# Editing a nanobody against a Halovivax ruber DUF7344 protein

The target was a DUF7344 domain-containing protein from Halovivax ruber, or possibly one domain of it.

Target sequence: MSRGNEDAPNKHQLSVDLVLEILSQYQRREILRFCRDAPTNTFPMHQVITHLRDIEAELNDEEPGTDHLQSVLMHVHGPKLDTVGLVEYDIGEQYIEYFPNDQIETALEHIDRMEDDW

Starting nanobody, numbered sequentially along the chain like the target: QVQLQESGGGLVQAGGSLRLSCAASGSIRSIEYAGWYRQAPGKEREQVAGITEDGSTEYADSVKGRFTISRDNDTVYLQMNSLKPEDTAVYYCAAIIELRGSSGFPYLYWGQGTQVTVSS

Predicted complex (target, then binder):
């Protein structure tokens, strides 16, 4: 019996080094937090972009442009997350699909606890 | 703090070739992505070619087979062959760069542009 309807086993067991590389950039952590906490596993890209813009505005009092964030998502974060099987993204239809990974979500939980203590 | 400097533009006859260079300078930790864009008078800026950190490339349909993007350290190149008058435009280098000493925040930077003019 599978765990949930659209949930499949992870494509890869990730090395510690790869987990740390993925989580080393705060924008990738915020993307993964958005995906983890959402009620669905498929999202329009604009929802992820809006999330990142709101986070950047709170941290820096300046909003990066939507074109900037779309470029970074499309050319940097999307490919890195896709390569390890955490997301699939469809540039033509402008959607991101999230595939939960226990190693990543466990590591994110630990980082969340560390940030709570800081 | 980061500067992108394009060079290699100029005037060339149709069927000719040009090689554009874009040198990135500053306290660069990594270039996560680089691309070439162009804008002709009265038209919207369009992506011509892109190259990711791992070397994967992408091209606009209008230039496939004629243009080749490549990278060597902090310099990005665009080899343009079989040039057509329709390729006439200002060509801009763009790169997503993570700086040393930053919080690891990649940011998109643009060059000033270099003119390419292809005469018939």
């Amino acid at each position: 019996m599978s765990r949930g309807n659209e949930d499949a086993p992870n494509k890869h067991q990730l090395s510690v080094d790869l987990v740390l590389e993925i989580l080393s950039q705060y924008q990738r952590r915020e993307i993964l937090r958005f995906c983890r906490d959402a009620p669905t596993n498929t999202f329009p890209m604009h929802q992820v972009i809006t999330h990142l813009r709101d986070i950047e505005a709170e941290l820096n009092d300046e909003e990066p442009g939507t074109d900037h964030l779309q470029s970074v998502l499309m050319h940097v974060h999307g490919p890195k997350l896709d390569t390890v099987g955490l997301v699939e993204y469809d540039i033509g239809e402008q959607y991101i699909e999230y595939f939960p990974n226990d190693q990543i979500e466990t590591a994110l939980e630990h980082i969340d606890r560390m940030e709570d203590d800081w | 703090q980061v500067q992108l400097q394009e060079s290699g533009g100029g005037l060339v006859q149709a069927g000719g070739s040009l090689r554009l260079s874009c040198a990135a300078s500053g306290s660069i930790r990594s270039i996560e992505y680089a691309g070439w864009y162009r804008q002709a008078p009265g038209k919207e800026r369009e992506q011509v070619a892109g190259i990711t950190e791992d070397g994967s490339t992408e091209y606009a349909d209008s230039v496939k087979g004629r243009f080749t993007i490549s990278r060597d350290n902090d310099t990005v190149y665009l080899q343009m062959n079989s040039l057509k008058p329709e390729d006439t435009a200002v060509y801009y280098c763009a790169a997503i760069i993570e700086l040393r000493g930053s919080s690891g925040f990649p940011y998109l930077y643009w060059g000033q542009g270099t003119q390419v003019t292809v005469s018939s």

Every structure here, and every gain, loss or tie in binding, was estimated by computation rather than measured.

## Candidate 1: P106I

The binder's P106, in CDR3, rested against the target's Q25. The predicted consequence of P106I was stronger binding, and this candidate became the baseline.

I106 packed against the target's V72 and V76, and its backbone hydrogen-bonded to Q27. Binder Y33 also gained a hydrogen bond to target H75 and binder Y107 met target E56, while binder I96 left target S71. Isoleucine probably helped by reaching the hydrophobic valines and lifting proline's constraint on the backbone.

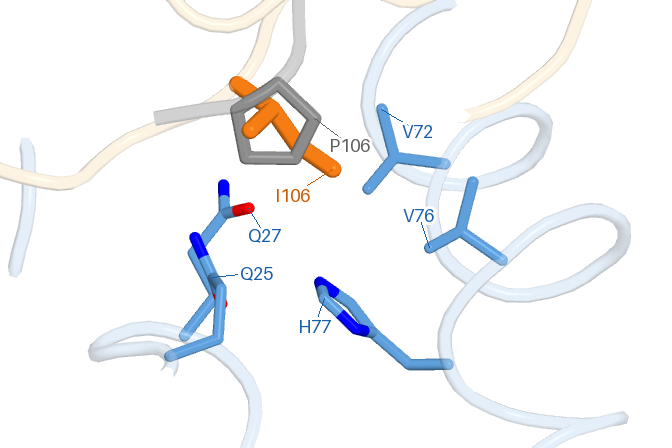
P106I beside target Q25, Q27, V72, V76 and H77, with the old side chain gray, the new one orange and target residues blue. Each close-up shows one of several predicted models, with close polar atoms joined by dashes; the discussion ignores those that don't recur across predictions.

## Candidate 2: Y33N

In CDR1, the binder's Y33 lay against the target's H75 and hydrogen-bonded to it. Carrying Y33N, the nanobody was predicted to be a far weaker binder than the baseline, which stayed in place.

The binder adopted a different pose, with N33 hydrogen-bonded to the target's T40 and Q47. Losing the ring against H75 may have removed an anchor of the original arrangement.

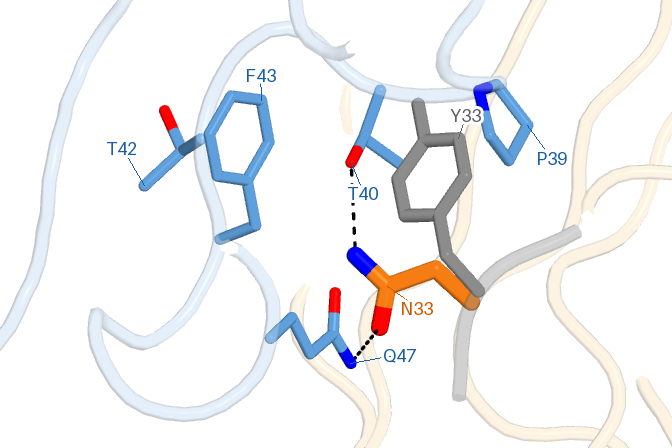
Y33N near target P39, T40, T42, F43 and Q47, with the earlier binder superimposed on the new pose.

## Candidate 3: Y33L

This edit put leucine in place of the binder tyrosine that touched target H75. Against the target, the Y33L form performed far worse than the baseline in the prediction, and it was dropped.

The complex could not be modelled with confidence, so no new contacts could be assigned. Hydrophobicity alone seemed insufficient here, perhaps because leucine offers no flat face to a histidine ring.

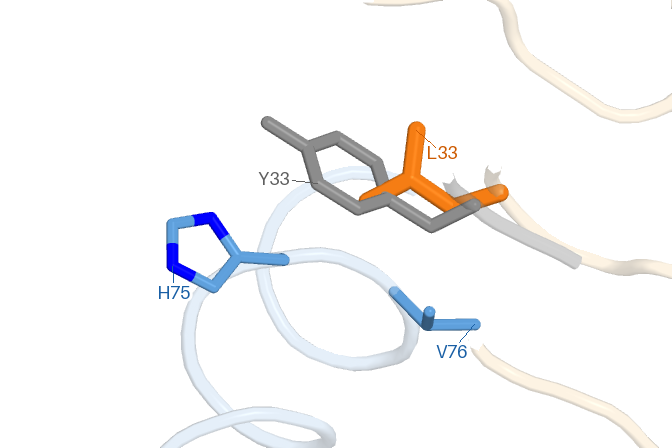
Y33L with target H75 and V76.

## Candidate 4: E58N+S103P

The binder's E58, in CDR2, grazed target H75, and its S103, in CDR3, grazed target Y26 and N60. Had the binder taken on E58N+S103P, the expected result would have been a loss of binding, so the baseline was kept.

Neither new residue held a consistent contact. Such faint interactions explained little, and the cost could not be divided between the edits.

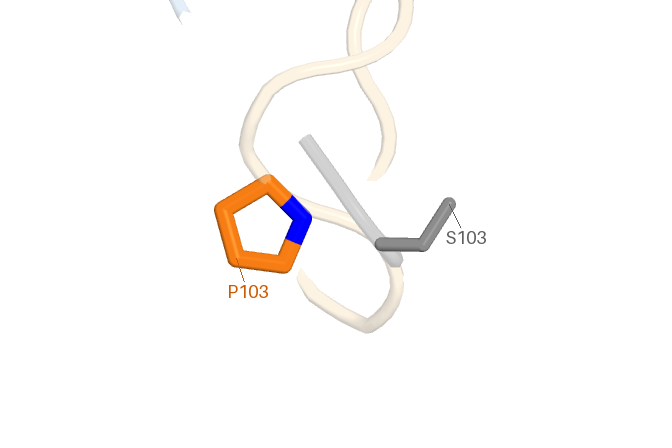
S103P with the earlier binder superimposed on the new pose and no target residue near enough to draw.

## Candidate 5: F105I

In CDR3, the binder's F105 nestled against the target's Y26, Q27 and, along a helix, I55, E56 and L59. The F105I variant was predicted to lose affinity and was set aside.

I105 retained only Y26. Binder I96 and I106 picked up target S71 and H77, respectively, while binder Y107 lost target E56. The smaller, branched side chain was probably unable to span the surface that the ring had covered.

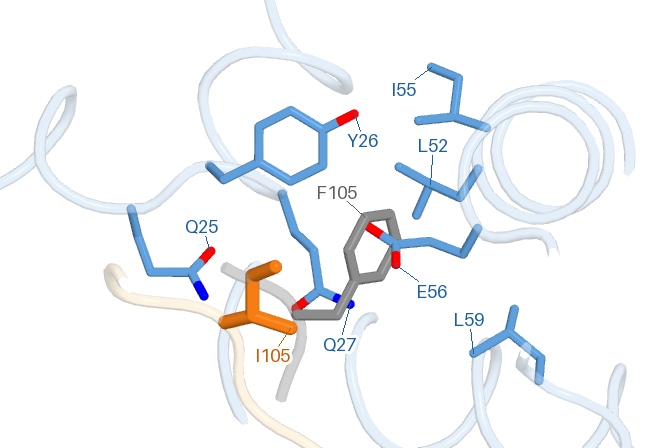
F105I among target Q25, Y26, Q27, L52, I55, E56 and L59.

## Candidate 6: F105W

Tryptophan replaced the same binder phenylalanine, which reached from target Y26 and Q27 across to I55, E56 and L59. Under F105W, the computed affinity moved upward, and the edit entered the baseline.

W105 kept those partners, extended to the target's L52 and hydrogen-bonded to E56. The indole likely suited this site because it combines a larger nonpolar surface with an NH donor. The gain came despite binder Y107 losing its packing on target H68 and binder L108 losing a backbone hydrogen bond to that histidine.

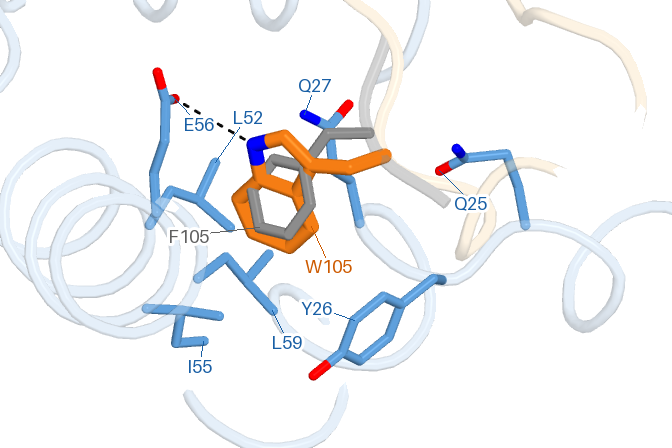
F105W among target Q25, Y26, Q27, L52, I55, E56 and L59.

## Candidate 7: Y33S

Serine replaced the binder's Y33, which still packed and hydrogen-bonded against target H75. The modelled consequence of Y33S was greatly weakened binding, and the tyrosine stayed.

S33 only brushed the target's H75 and V76. A hydroxyl on so short a side chain was apparently no substitute for the ring, which asparagine and leucine had also lacked.

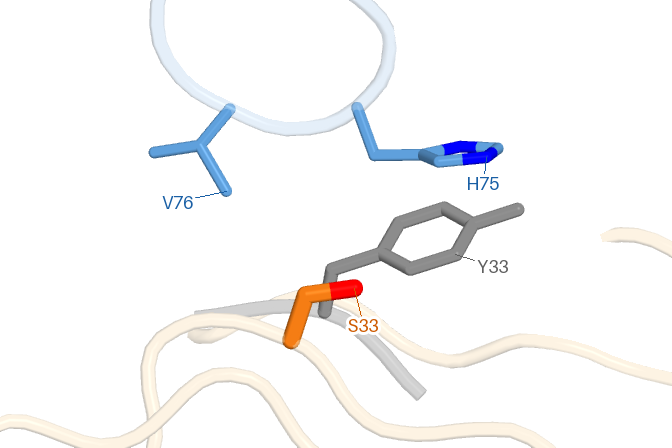
Y33S with target H75 and V76.

## Candidate 8: W105N

The binder's W105 covered target Y26, Q27, L52, I55, E56 and L59, with a hydrogen bond to E56. Carrying W105N, the nanobody was expected to bind far more weakly than the baseline, so the edit was discarded.

N105 touched only the target's Y26, and a new contact between binder I106 and target H77 did not compensate. Asparagine can donate hydrogen bonds, but it was probably too short and polar for this broad, largely hydrophobic patch.

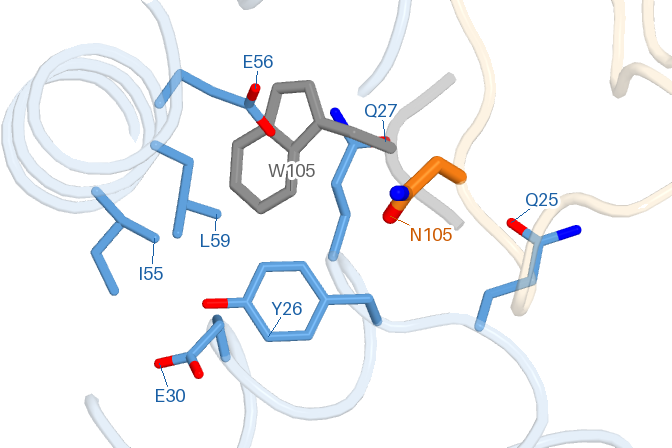
W105N among target Q25, Y26, Q27, E30, I55, E56 and L59.

## Candidate 9: E32Q

The binder's E32, in CDR1, leaned on target V76. The E32Q form performed on a par with the baseline in the prediction and was not adopted.

Q32 leaned on the same valine. The contact presumably relied on the shape that glutamate and glutamine share, with little role for charge.

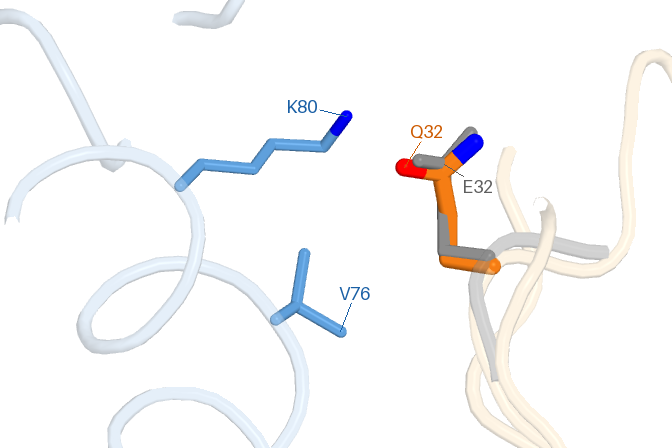
E32Q with target V76 and K80.

## Candidate 10: S103P

The binder's S103 now skimmed target Y26 and L59. Had the binder taken on S103P alone, the predicted result would have been weaker binding, so serine remained.

P103 had no stable partner. Its neighbor G104 exchanged a backbone hydrogen bond to target Q25 for bonds to the backbones of target Y26 and Q27, and binder I106 reached target H77. These contacts did not clearly explain the loss, though proline may have bent the loop unfavorably just ahead of W105. It could also have accounted for the decline in candidate 4.

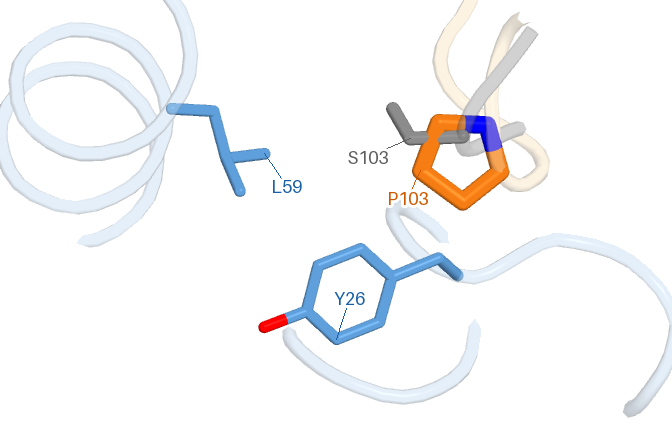
S103P with target Y26 and L59.

## Candidate 11: I96T+S103Y

In CDR3, the binder's I96 sat against target V72 and V76, while its S103 lightly touched target Y26 and L59. The I96T+S103Y variant was computed to lose affinity and was not carried forward.

Both new residues kept the old partners, Y103 still only faintly, and binder I106 added packing on target Q27. The contacts left the decline unexplained. Threonine's polarity may have suited the valines less well, but neither edit was tested alone.

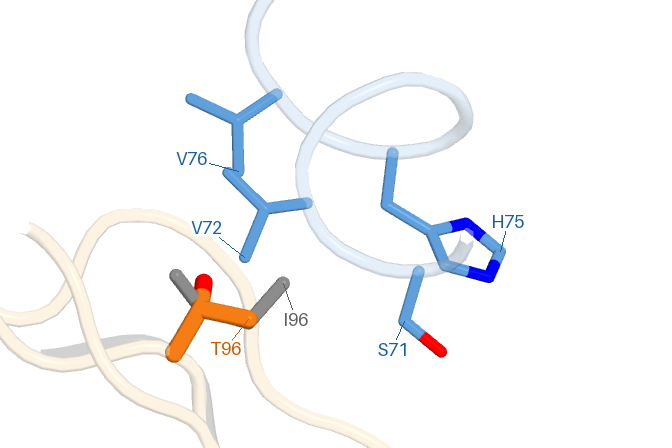
I96T with target S71, V72, H75 and V76.

## Candidate 12: Y33F+L108E

The binder's Y33 packed and hydrogen-bonded against target H75, and its L108, in CDR3, lay on target H68. Under Y33F+L108E, the predicted affinity rose, and both edits joined the baseline.

F33 still packed on H75 without the hydrogen bond, suggesting that the ring mattered more than the hydroxyl. E108 formed a hydrogen bond to the target's S71, a plausible match between a carboxylate and a serine. Either edit, or both, could have supplied the gain.

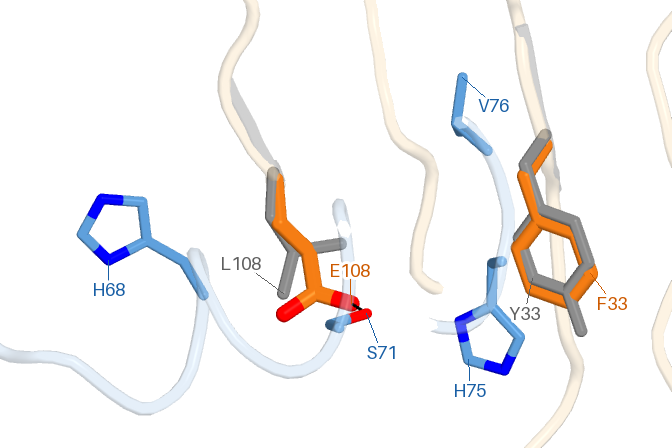
Y33F+L108E with target H68, S71, H75 and V76.

## Candidate 13: I96R+Y107L

The binder's I96 contacted target V72, H75 and V76, while its Y107 rested on target E56 and hydrogen-bonded to N60. The predicted consequence of I96R+Y107L was much weaker binding, and the baseline stood.

No reliable pose emerged. Arginine would have brought a charge to the valine patch, and leucine could not have reproduced tyrosine's side-chain hydrogen bonding. Either might have been responsible.

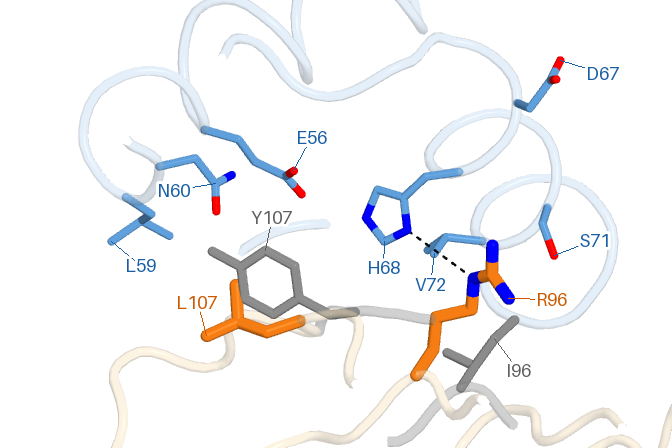
I96R+Y107L with target E56, L59, N60, D67, H68, S71 and V72.

## Candidate 14: I96Y+S103T

These edits replaced the binder's I96, on target V72, H75 and V76, and its S103, at the fringe of target Y26 and L59. Carrying I96Y+S103T, the nanobody was expected to bind about as well as the baseline, which was retained.

Y96 packed on the target's H68 and S71 instead, and T103 settled against Y26. Binder E58 gained a hydrogen bond to target H75, and binder I106 added packing on target Q25 and Q27. However, binder Y107 lost target E56, and binder E108 lost its bond to S71. Gains and losses may have cancelled.

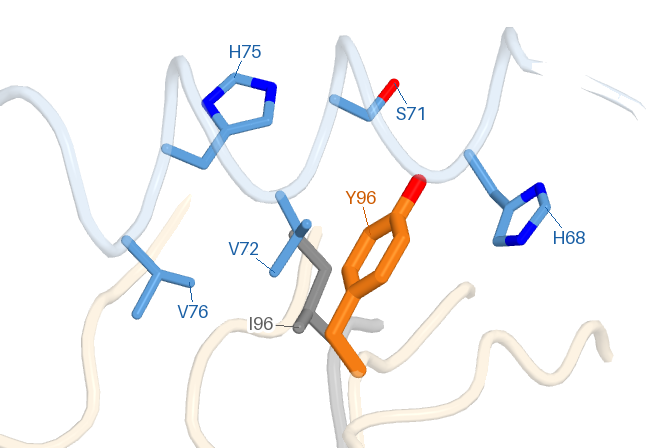
I96Y with target H68, S71, V72, H75 and V76.

## Candidate 15: E108N

The binder's E108 was hydrogen-bonded to target S71. In the model, the E108N form performed worse than the baseline, and glutamate was kept.

N108 packed against the target's H68 and S71 without the hydrogen bond, and binder I96 also met S71. Glutamate's extra reach or charge probably made it the better partner for the serine.

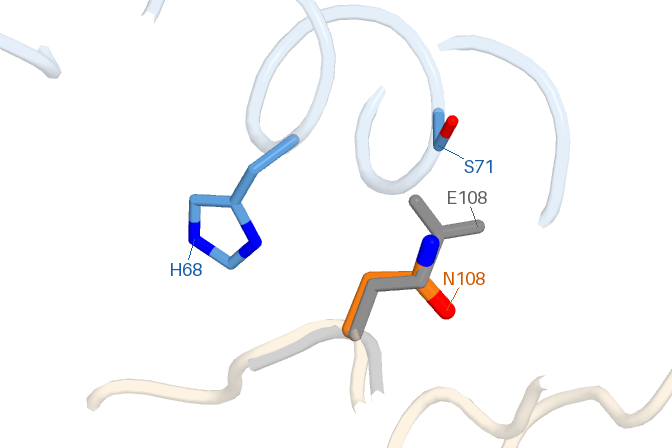
E108N with target H68 and S71.

## Candidate 16: L99P+I106L

In CDR3, the binder's L99 had no lasting target contact, while its I106 packed on target V72 and made a backbone hydrogen bond to Q27. With L99P+I106L taken on, the expected result was improved binding, and the pair went into the baseline.

P99 likewise found no steady partner. L106 lost the hydrogen bond but packed against the target's Q25, Q27 and V72. Leucine's branching may have fitted better, or proline may have stiffened the loop helpfully. The two effects were not separated.

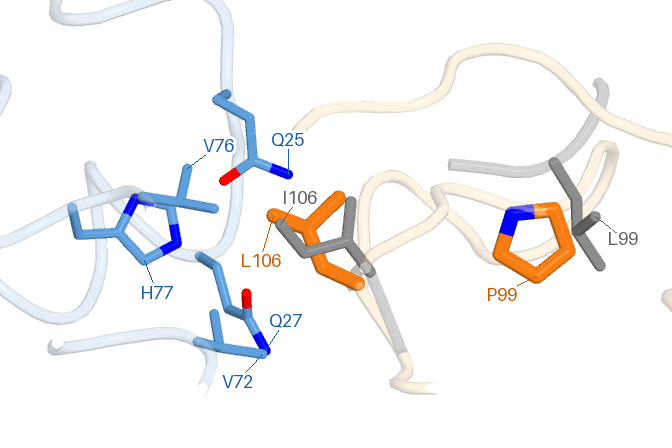
L99P+I106L with target Q25, Q27, V72, V76 and H77.

## Candidate 17: S103P+W105F

The binder's S103 just reached target Y26, and its W105 spanned the patch from Y26 and Q27 to L52 and L59, hydrogen-bonding to E56. The S103P+W105F variant was predicted to lose a great deal of affinity, leaving the baseline unchanged.

P103 made no consistent contact, and F105 kept only target Y26, E56 and L59, with no hydrogen bond. Binder L106 traded target Q27 for V76, binder Y107 lost target E56, and binder E53 gained a salt bridge to target K80. Both edits probably contributed, since each residue had fared worse in an earlier single-edit comparison.

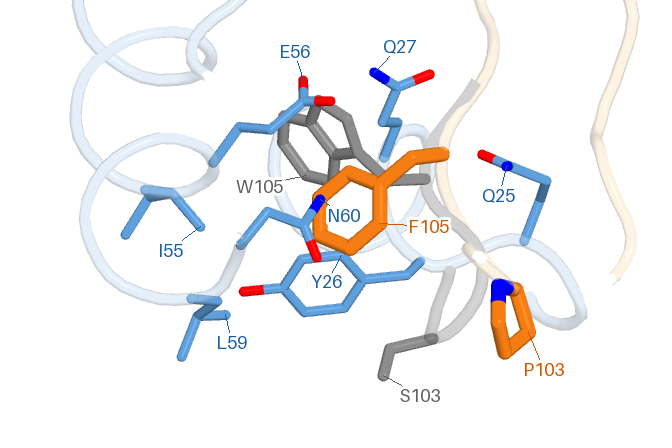
S103P+W105F with target Q25, Y26, Q27, I55, E56, L59 and N60.

## Candidate 18: E58D

The binder's E58 made only glancing contact with target H75. Under E58D, the computed affinity was essentially unmoved, and the edit was not kept.

The shorter D58 had no steady target contact, suggesting that the original touch had contributed little.

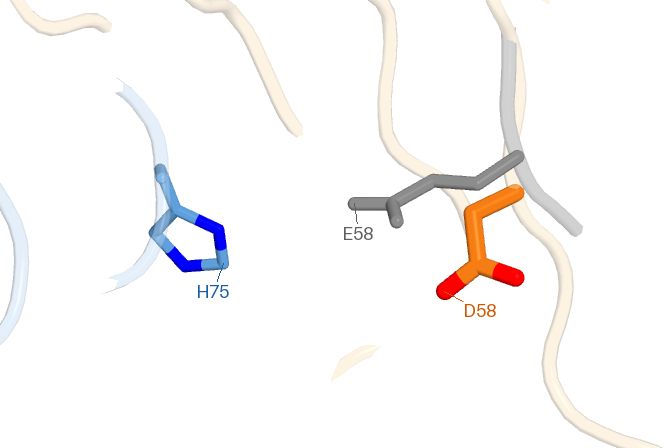
E58D with target H75.

## The final design and what the target favors

Candidate 16 was the best overall, carrying Y33F+L99P+F105W+P106L+L108E relative to the start. It was predicted to bind far better than the starting nanobody, with a confidently modelled interface.

Final sequence: QVQLQESGGGLVQAGGSLRLSCAASGSIRSIEFAGWYRQAPGKEREQVAGITEDGSTEYADSVKGRFTISRDNDTVYLQMNSLKPEDTAVYYCAAIIEPRGSSGWLYEYWGQGTQVTVSS

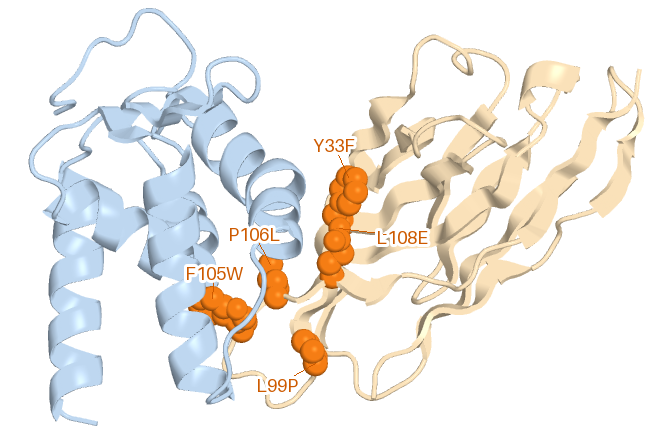
The whole final complex, with the target pale blue, the binder pale orange and side chains that differ from the start as orange spheres.

The predictions favored aromatic anchors at binder positions 105 and 33. Tryptophan did best at 105, covering target Y26, Q27, L52, I55, E56 and L59 and hydrogen-bonding to E56. Position 33 called for tyrosine or phenylalanine against target H75.

Around these anchors, they favored leucine or isoleucine at binder position 106, by target Q27 and V72, and glutamate at 108, facing target S71. Binder I96 covered target V72, H75 and V76, although a tyrosine there was tolerated alongside S103T. Binder Y107 held target E56 and N60, and the backbone of binder G104 bonded to target Q25, but neither residue was edited alone. Binder positions 32 and 58 accepted conservative swaps.

The predictions argued against non-aromatic residues at binder positions 33 and 105, proline at 103 or 106, and asparagine at 108. The pairs I96T+S103Y and especially I96R+Y107L were also edits to avoid.